A binder for this site on a fungal ester cyclase (from leotiomyceta) had to cover a chemically mixed surface. The target's strands displayed aliphatic side chains among arginines and glutamates, and beside them lay a short hydrophobic helix and a proline-rich loop. The problem was to bury the greasy patches without stranding the neighboring charges away from water.

Target sequence: MRDRMARFIEFINTGDETIGKEVVSESAIFHVPFGSEPLKGLGGYMQILGMMRSAYPDIQWSLEETVVEKDTIVARFNISGTHQGEFFGFPASGRQVRSRAMNIYRFADGKIVEERGLPDIFGMMVQIGAIPVPGPQ

Starting design, an 80-residue helical minibinder: GKEEIREENKKLLLKALRLIKRMVESMKRKFEKSEMKPSKKLEDAVFDTVFEWLSESVMELLKPFLTDEELQKAYEEVRN

Backbone model:
């Protein structure tokens, strides 16, 4: 499973659909933190990547830690990018962002069949200046 | 004055941390209803870590206005 995670990281860092087809099941379900319906398959994951790259065209994920239990991997990532597009309604700030995520993956037949992600979106919004701070101007 | 702003920032910190705690508990309940279930110990570790990350982000915002001791005391109060 660690070799499959390394290939998956290559997929998400490049957006290469050929790599994506190797590691993502056609029946995969991707739970998004702010969506009502899961996204499905490689096309669903490409949609997530597109949304992130619209705001952070240079976004990169670095795998920092994994815990493996049976068919499940918990993966901890560092995330880096430059805020160069609209993100949750906030215009590009030009700021560097360094954040983190905890993602849980279920595997079947060497492919991802389910993911639930827990990104530190609030930390990203703090770094781009989207959260007002108290006190005098 | 400055003491009034400090007291308002302490209240803001506690309110934000309690809101974060409720949000993380809600996310955990939704996760537990799904078919994707790591061990209870691993699940607890994951969501404890998420709570810590979100709390650190709030505490960082208030760092110019509160001492490290005040920040940590509020964090420990809410975590328990």

All structures and binding outcomes here were computed, not measured. Each mutant was made from the running best, initially the starting design.

The first mutant was K2E/K10L/W53T/F65Y. In the binder's second helix, Trp53 lay against target Arg76, Arg100, Ala101, Met102 and Asp120, and Phe65 against target Pro134 and Gly135; neither lysine had a steady partner. Scoring the mutant suggested much poorer binding. No reliable pose emerged, so loss of the broad indole surface was only a plausible cause.

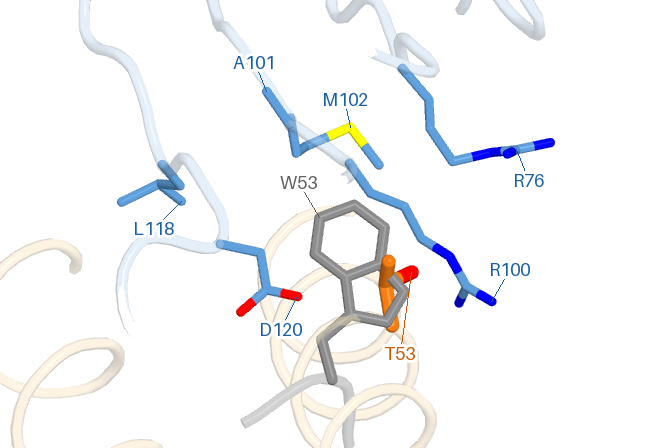
W53T, with the old side chain gray, the new one orange, and target residues, including Arg76, Arg100 and Met102, blue. Throughout, dashed lines are the polar contacts of just the one model drawn; the text counts only contacts that most of the models share.

K30E/P38L changed Lys30 in the binder's first helix, which grazed target Arg116, and Pro38 in the following loop, which grazed target Glu69. Benchmarked against the running best, this mutant ranked far higher for predicted binding and was carried forward. Leu38 settled onto target Thr72 and Val74, while Glu30 stayed peripheral. Binder Met36 also reached target Arg106, and binder Ser57 hydrogen-bonded to target Asp120. Leucine covering the strand surface seemed the likelier contributor, although the edits were not separated.

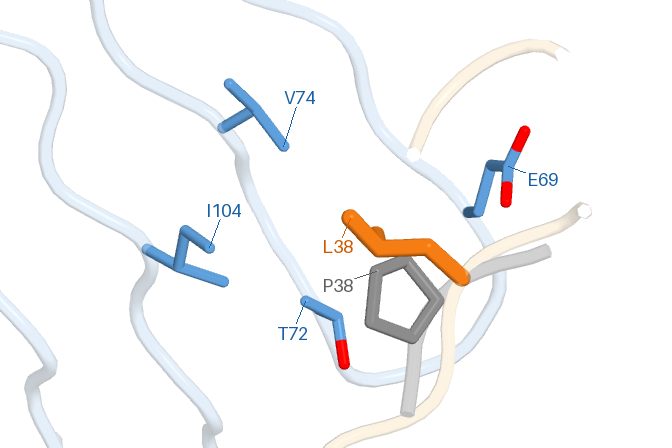
P38L beside target Glu69, Thr72, Val74 and Ile104.

T49L/W53N altered two second-helix residues that shared target Met102, with Trp53 also spanning target Arg76, Arg100 and Ala101. Computed binding was much weaker. Leu49 still met the methionine, but Asn53 held only the target's Arg100. Its hydrogen bond there probably could not repay the lost packing.

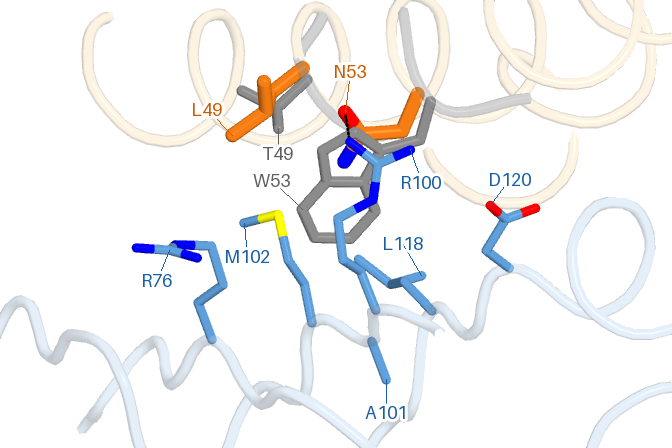
W53N and T49L near target Arg76, Arg100 and Met102.

S34D/L54R replaced binder Ser34, a loop residue at the fringe of target Glu114 and Arg116, and Leu54, which rested on target Asp120. In silico, affinity was about on par with the running best. Asp34 formed a salt bridge with target Arg116 but approached the like-charged Glu114, and Arg54 hydrogen-bonded to the backbone of target Pro119. Repulsion and the loss of hydrogen bonds from binder Trp53 and Ser57 may have offset these gains.

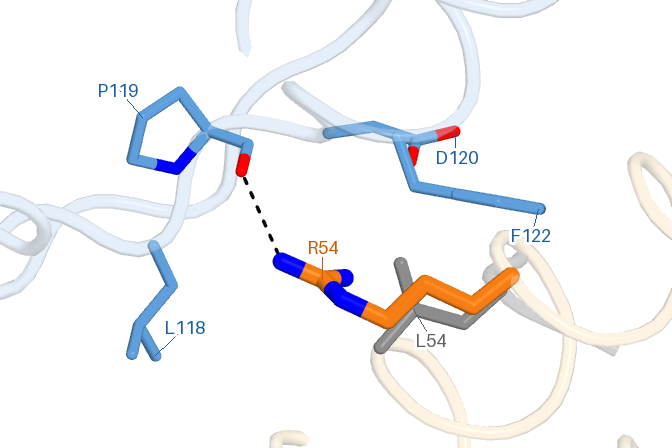
L54R beside target Leu118, Pro119, Asp120 and Phe122.

N9T/T49S edited binder Asn9, which skimmed target Pro134, and Thr49, which sat on target Met102. The complex was predicted to form about as readily. Thr9 hydrogen-bonded to the backbone of target Pro134, and Ser49 to target Arg76. Binder Phe31, Leu42 and Phe47 lost some packing, however, suggesting an even trade.

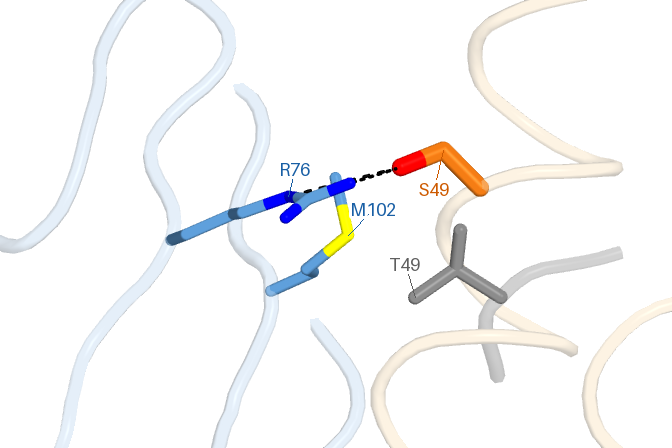
T49S with target Arg76 and Met102.

L38Q/W53L exchanged the binder leucine covering target Thr72 and Val74, together with the tryptophan lying across target Arg76 and Met102. Modeling suggested greatly loosened binding versus the running best. The binder could not be placed with confidence. Both edits reduced hydrophobic surface, and either might have been responsible.

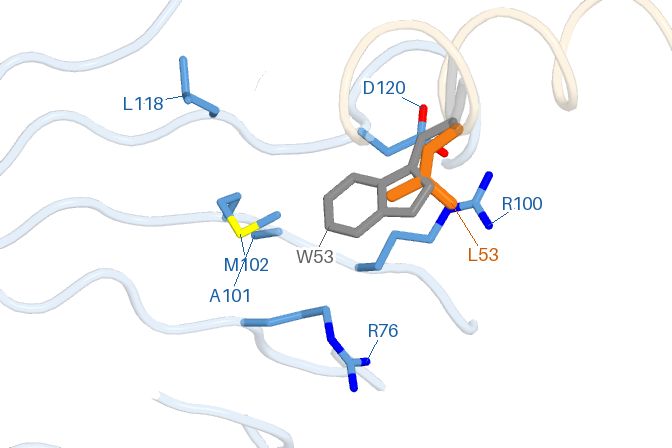
W53L, laid onto the earlier design's pose, near target Arg76, Arg100 and Met102.

M27E/W53E put acids in place of binder Met27, which only brushed target Leu118, and Trp53, on its patch of target arginines and methionine. Scoring suggested essentially unchanged binding, and neither edit was kept. Glu27 paired with target Arg116 and hydrogen-bonded to the backbone of target Phe34, while Glu53 paired with target Arg76. These salt bridges may have compensated for the missing indole.

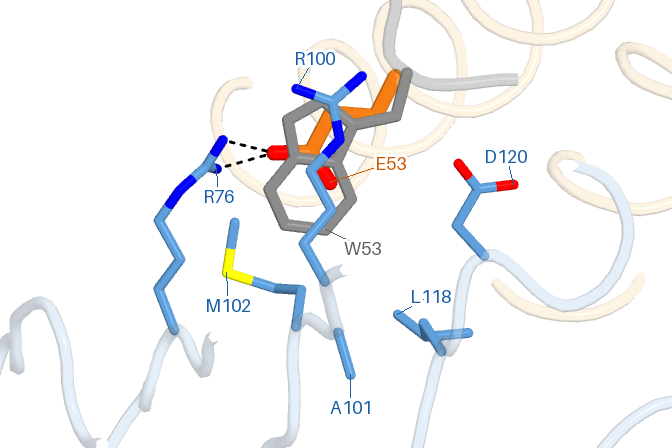
W53E among target Arg76, Arg100 and Met102.

K37H/L61F changed binder Lys37, in marginal contact with target Thr72, and Leu61, nestled against target Val126, Ile131 and Val133. The mutant ranked about equally with the running best for predicted binding. His37 remained marginal, and Phe61 covered target Val126, Ile131 and Pro134. That patch apparently accepted a larger hydrophobe without rewarding it.

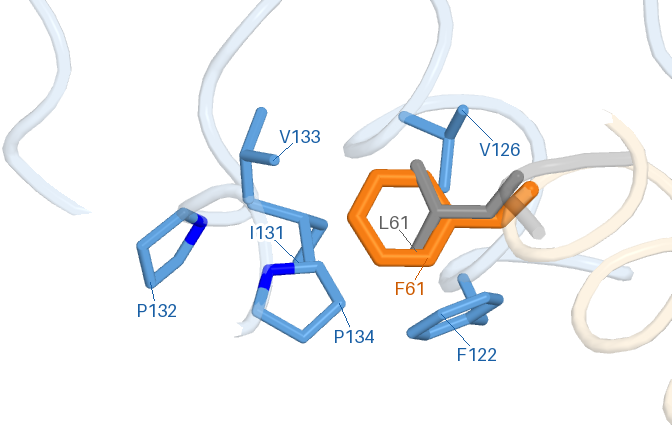
L61F beside target Val126, Ile131, Val133 and Pro134.

F31W/L42N replaced binder Phe31, which leaned on target Ile104 and Arg116, and Leu42, which covered target Val67, Glu69 and Val74. The computed result was much weaker binding. Trp31 kept the same partners, whereas Asn42 hydrogen-bonded to the glutamate and left both valines; binder Leu38 also lost target Thr72. Either reduced strand packing or the bulkier ring could have been the cause.

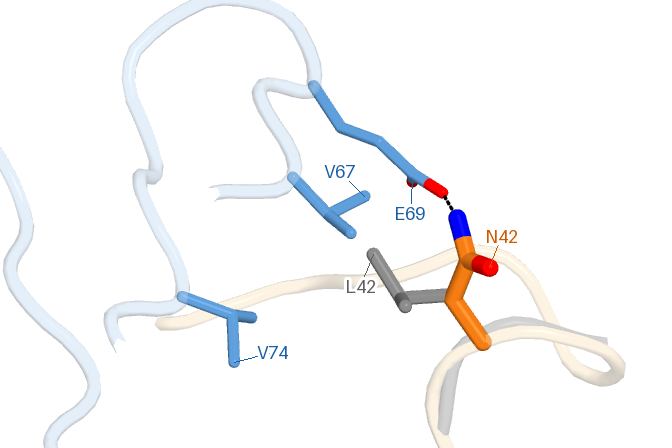
L42N with target Val67, Glu69 and Val74.

F31D/S39N/W53F/L54D altered binder Ser39, which hydrogen-bonded to target Glu69, along with Phe31, Trp53 and Leu54, whose target partners included Ile104, Met102 and Asp120, respectively. In silico, affinity declined steeply relative to the running best. There was no dependable pose to inspect. Placing an acid near target Asp120 and stripping the ring from binder position 31 were both plausible liabilities.

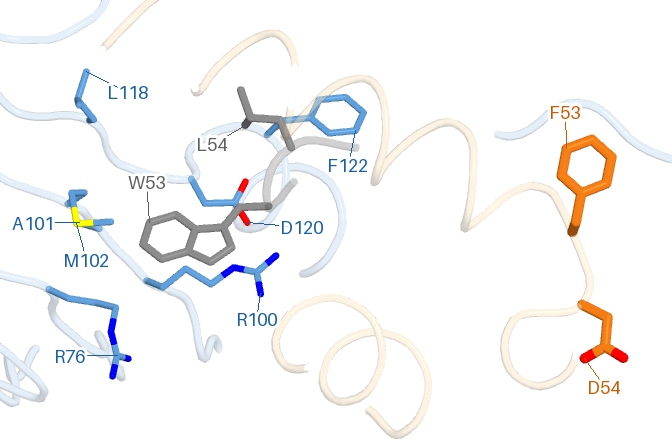
W53F and L54D, laid onto the earlier design's pose, near target Arg100, Met102, Asp120 and Phe122.

E35D/M36Q/V58F/L61E spanned two regions. In the binder's loop, Glu35 formed a salt bridge with target Arg106, and Met36 lay over target Ile104, Tyr105, Arg106 and Glu114; in its second helix, Val58 met target Phe122, and Leu61 the patch around target Ile131. The complex was predicted to form less readily. Asp35 lost the salt bridge, Phe58 had no steady contact, and Glu61 left the isoleucine. New hydrogen bonds from Gln36 to target Ile104 and Arg116 apparently did not make up the difference.

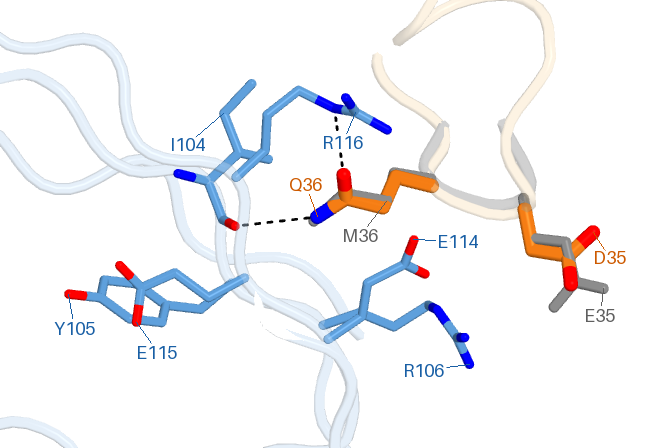
M36Q and E35D near target Ile104, Arg106, Glu114 and Arg116.

M27E/E30K changed two first-helix residues in glancing contact with the target, Met27 at target Leu118 and Glu30 at target Arg116. The modeled complex suggested tighter binding, and this became the running best. Glu27 formed a salt bridge with target Arg116 and lay against target Phe34 and Leu118, while Lys30 hydrogen-bonded to the backbone of target Gly35. Binder Ile20, Met23 and Leu54 also closed onto target Phe122. Charge pairing and added packing probably both helped.

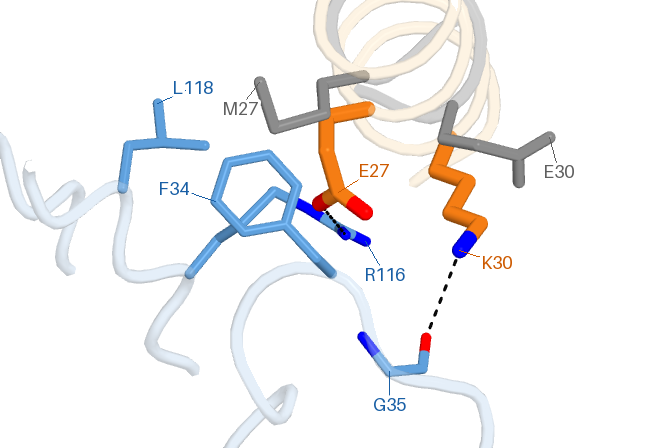
M27E and E30K beside target Phe34, Gly35, Arg116 and Leu118.

M23V/F65L shortened binder Met23, which touched target Phe34 and Phe122, and Phe65, which ran along target Val133, Pro134 and Gly135. Scoring suggested little change in binding. Val23 had no steady contact, and Leu65 kept only the valine and proline. The lost contacts apparently contributed little.

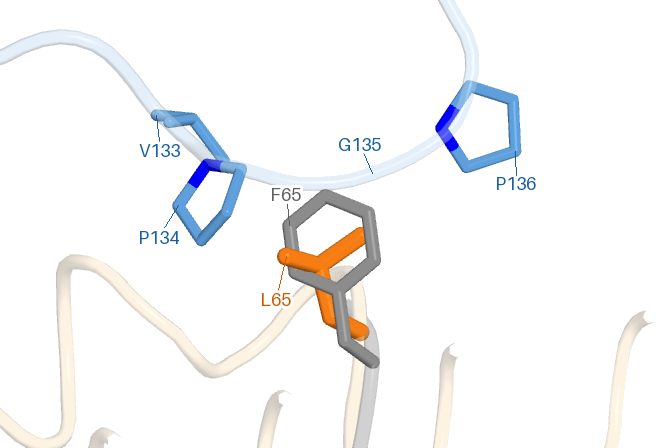
F65L along target Val133, Pro134, Gly135 and Pro136.

K30G/L38R replaced the binder lysine bonded to target Gly35 and the leucine on target Thr72 and Val74. Against the running best, the mutant ranked far lower for predicted binding. Arg38 gained a salt bridge to target Asp71 and hydrogen bonds to target Glu69 and Thr72, but left the valine, and Gly30 lost the lysine's bond. Polar contacts may have been a poor substitute for leucine packing, and glycine may also have destabilized the helix.

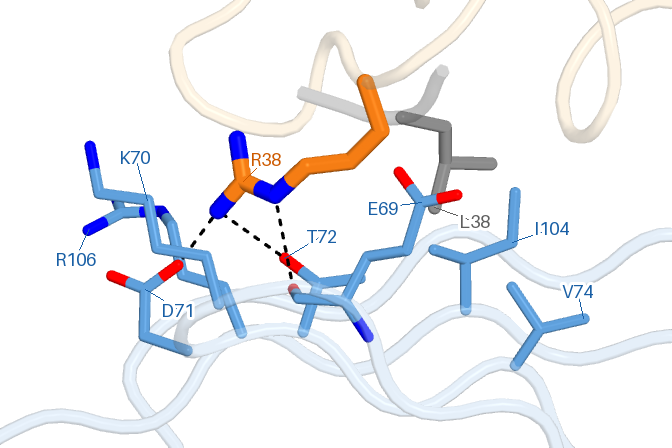
L38R among target Glu69, Asp71, Thr72 and Val74.

N9A/K30A/L54N/R79K edited binder Asn9, at the edge of target Pro134; Lys30, bonded to target Gly35; Leu54, against target Asp120 and Phe122; and Arg79, which had no steady partner. Computed binding was tighter, and all the edits were carried forward. Asn54 kept the leucine's partners and hydrogen-bonded to the backbone of target Pro119, Ile121 and Phe122. The other new side chains made little or no contact, although binder Ile5 and Glu8 gained packing on target Pro134. An amide satisfying exposed backbone was the likeliest explanation, though it was not tested alone.

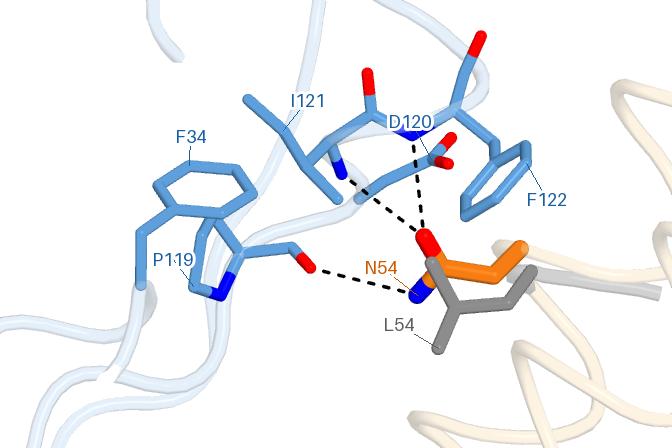
L54N beside target Pro119, Asp120, Ile121 and Phe122.

K2E/L12Q/A30E/F65Y changed binder Phe65, which rested on target Val133 and Pro134, and three first-helix residues with little or no target contact. In silico, affinity stayed roughly level with the running best. Tyr65 kept the same partners, and Gln12 hydrogen-bonded to the backbone of target Pro132. Such a peripheral bond may have offered little over one to water.

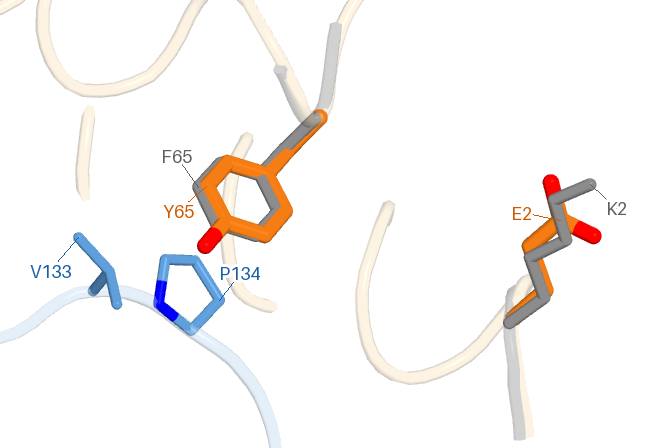
F65Y and K2E, shown with target Val133 and Pro134.

E8A/L61H replaced binder Glu8, on target Pro134, and Leu61, on target Val126, Ile131 and Val133. The complex was expected to form about as readily. Both positions kept their partners, and His61 added a hydrogen bond to the isoleucine's backbone. Preserved coverage seemed to matter more than the exact side chain.

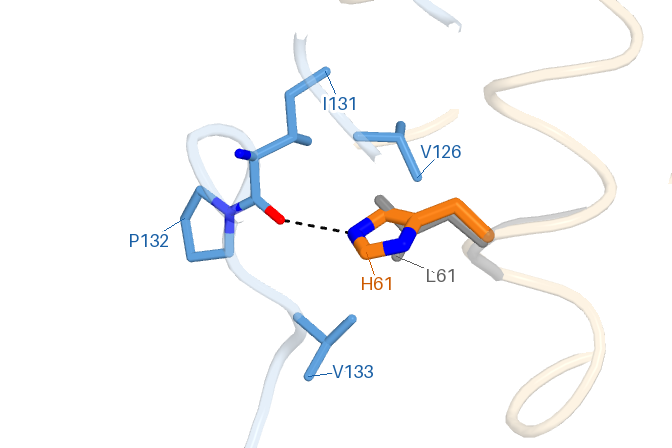
L61H beside target Val126, Ile131, Pro132 and Val133.

I20V/L42T trimmed binder Ile20, which met target Phe122, and Leu42, which covered target Val67, Glu69 and Val74. The modeled complex suggested no clear change in binding. Val20 kept its contact, while Thr42 left the valines and hydrogen-bonded to the glutamate. Asn42 had done likewise, so losing those valine contacts did not by itself explain the F31W/L42N result.

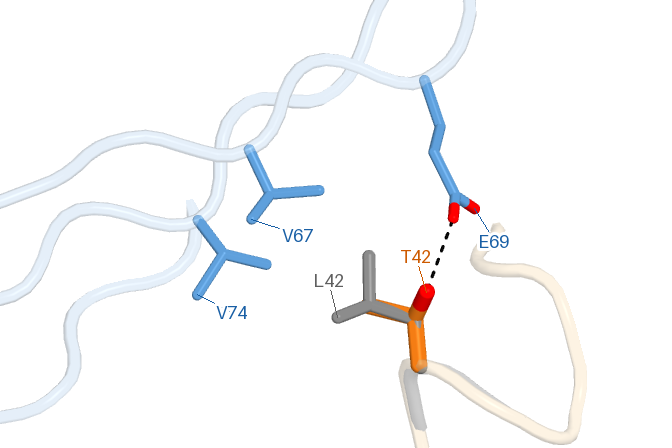
L42T with target Val67, Glu69 and Val74.

The overall best design carried N9A/M27E/K30A/P38L/L54N/R79K relative to the start. It ranked far higher for predicted binding, with a confidently modeled interface.

Its sequence: GKEEIREEAKKLLLKALRLIKRMVESEKRAFEKSEMKLSKKLEDAVFDTVFEWNSESVMELLKPFLTDEELQKAYEEVKN

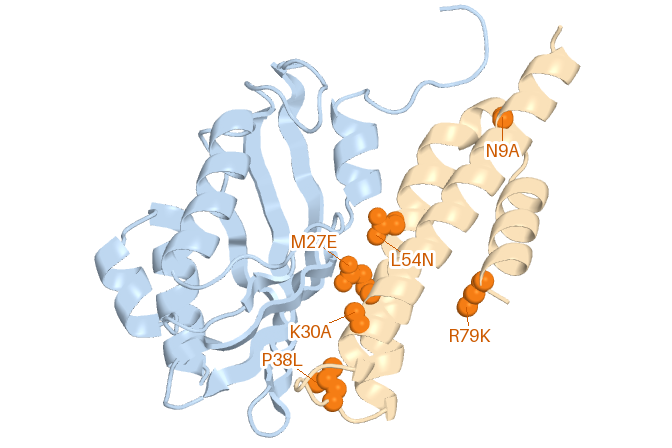
The whole final complex, with the target pale blue, the binder pale orange and side chains that differ from the start as orange spheres.

Taken together, the predictions favored hydrophobic coverage of the target's strands: binder Leu38 on target Thr72 and Val74, binder Phe31 and Met36 around target Ile104, and binder Trp53 across target Arg76, Arg100 and Met102. Around this they favored polar groups with matched partners, namely an acid at binder position 27 for target Arg116 and a small neutral amide at 54 for the backbone around target Ile121. The best design also retained binder Ser39 bonded to target Glu69 and a hydrophobic cluster around target Phe122. Binder position 61 accepted leucine, phenylalanine or histidine, 42 accepted threonine, and 9, 23 and 65 were tolerant.

The predictions disfavored mutants with polar residues at binder position 38, acids at 54 or 61, glycine at 30, or a replacement for Phe31. Giving up Trp53 was tolerated only when glutamates at 53 and 27 both paired with target arginines. Because edits always came in groups, these preferences remained inferences, but extra hydrogen bonds that came at the expense of packing generally brought no predicted gain.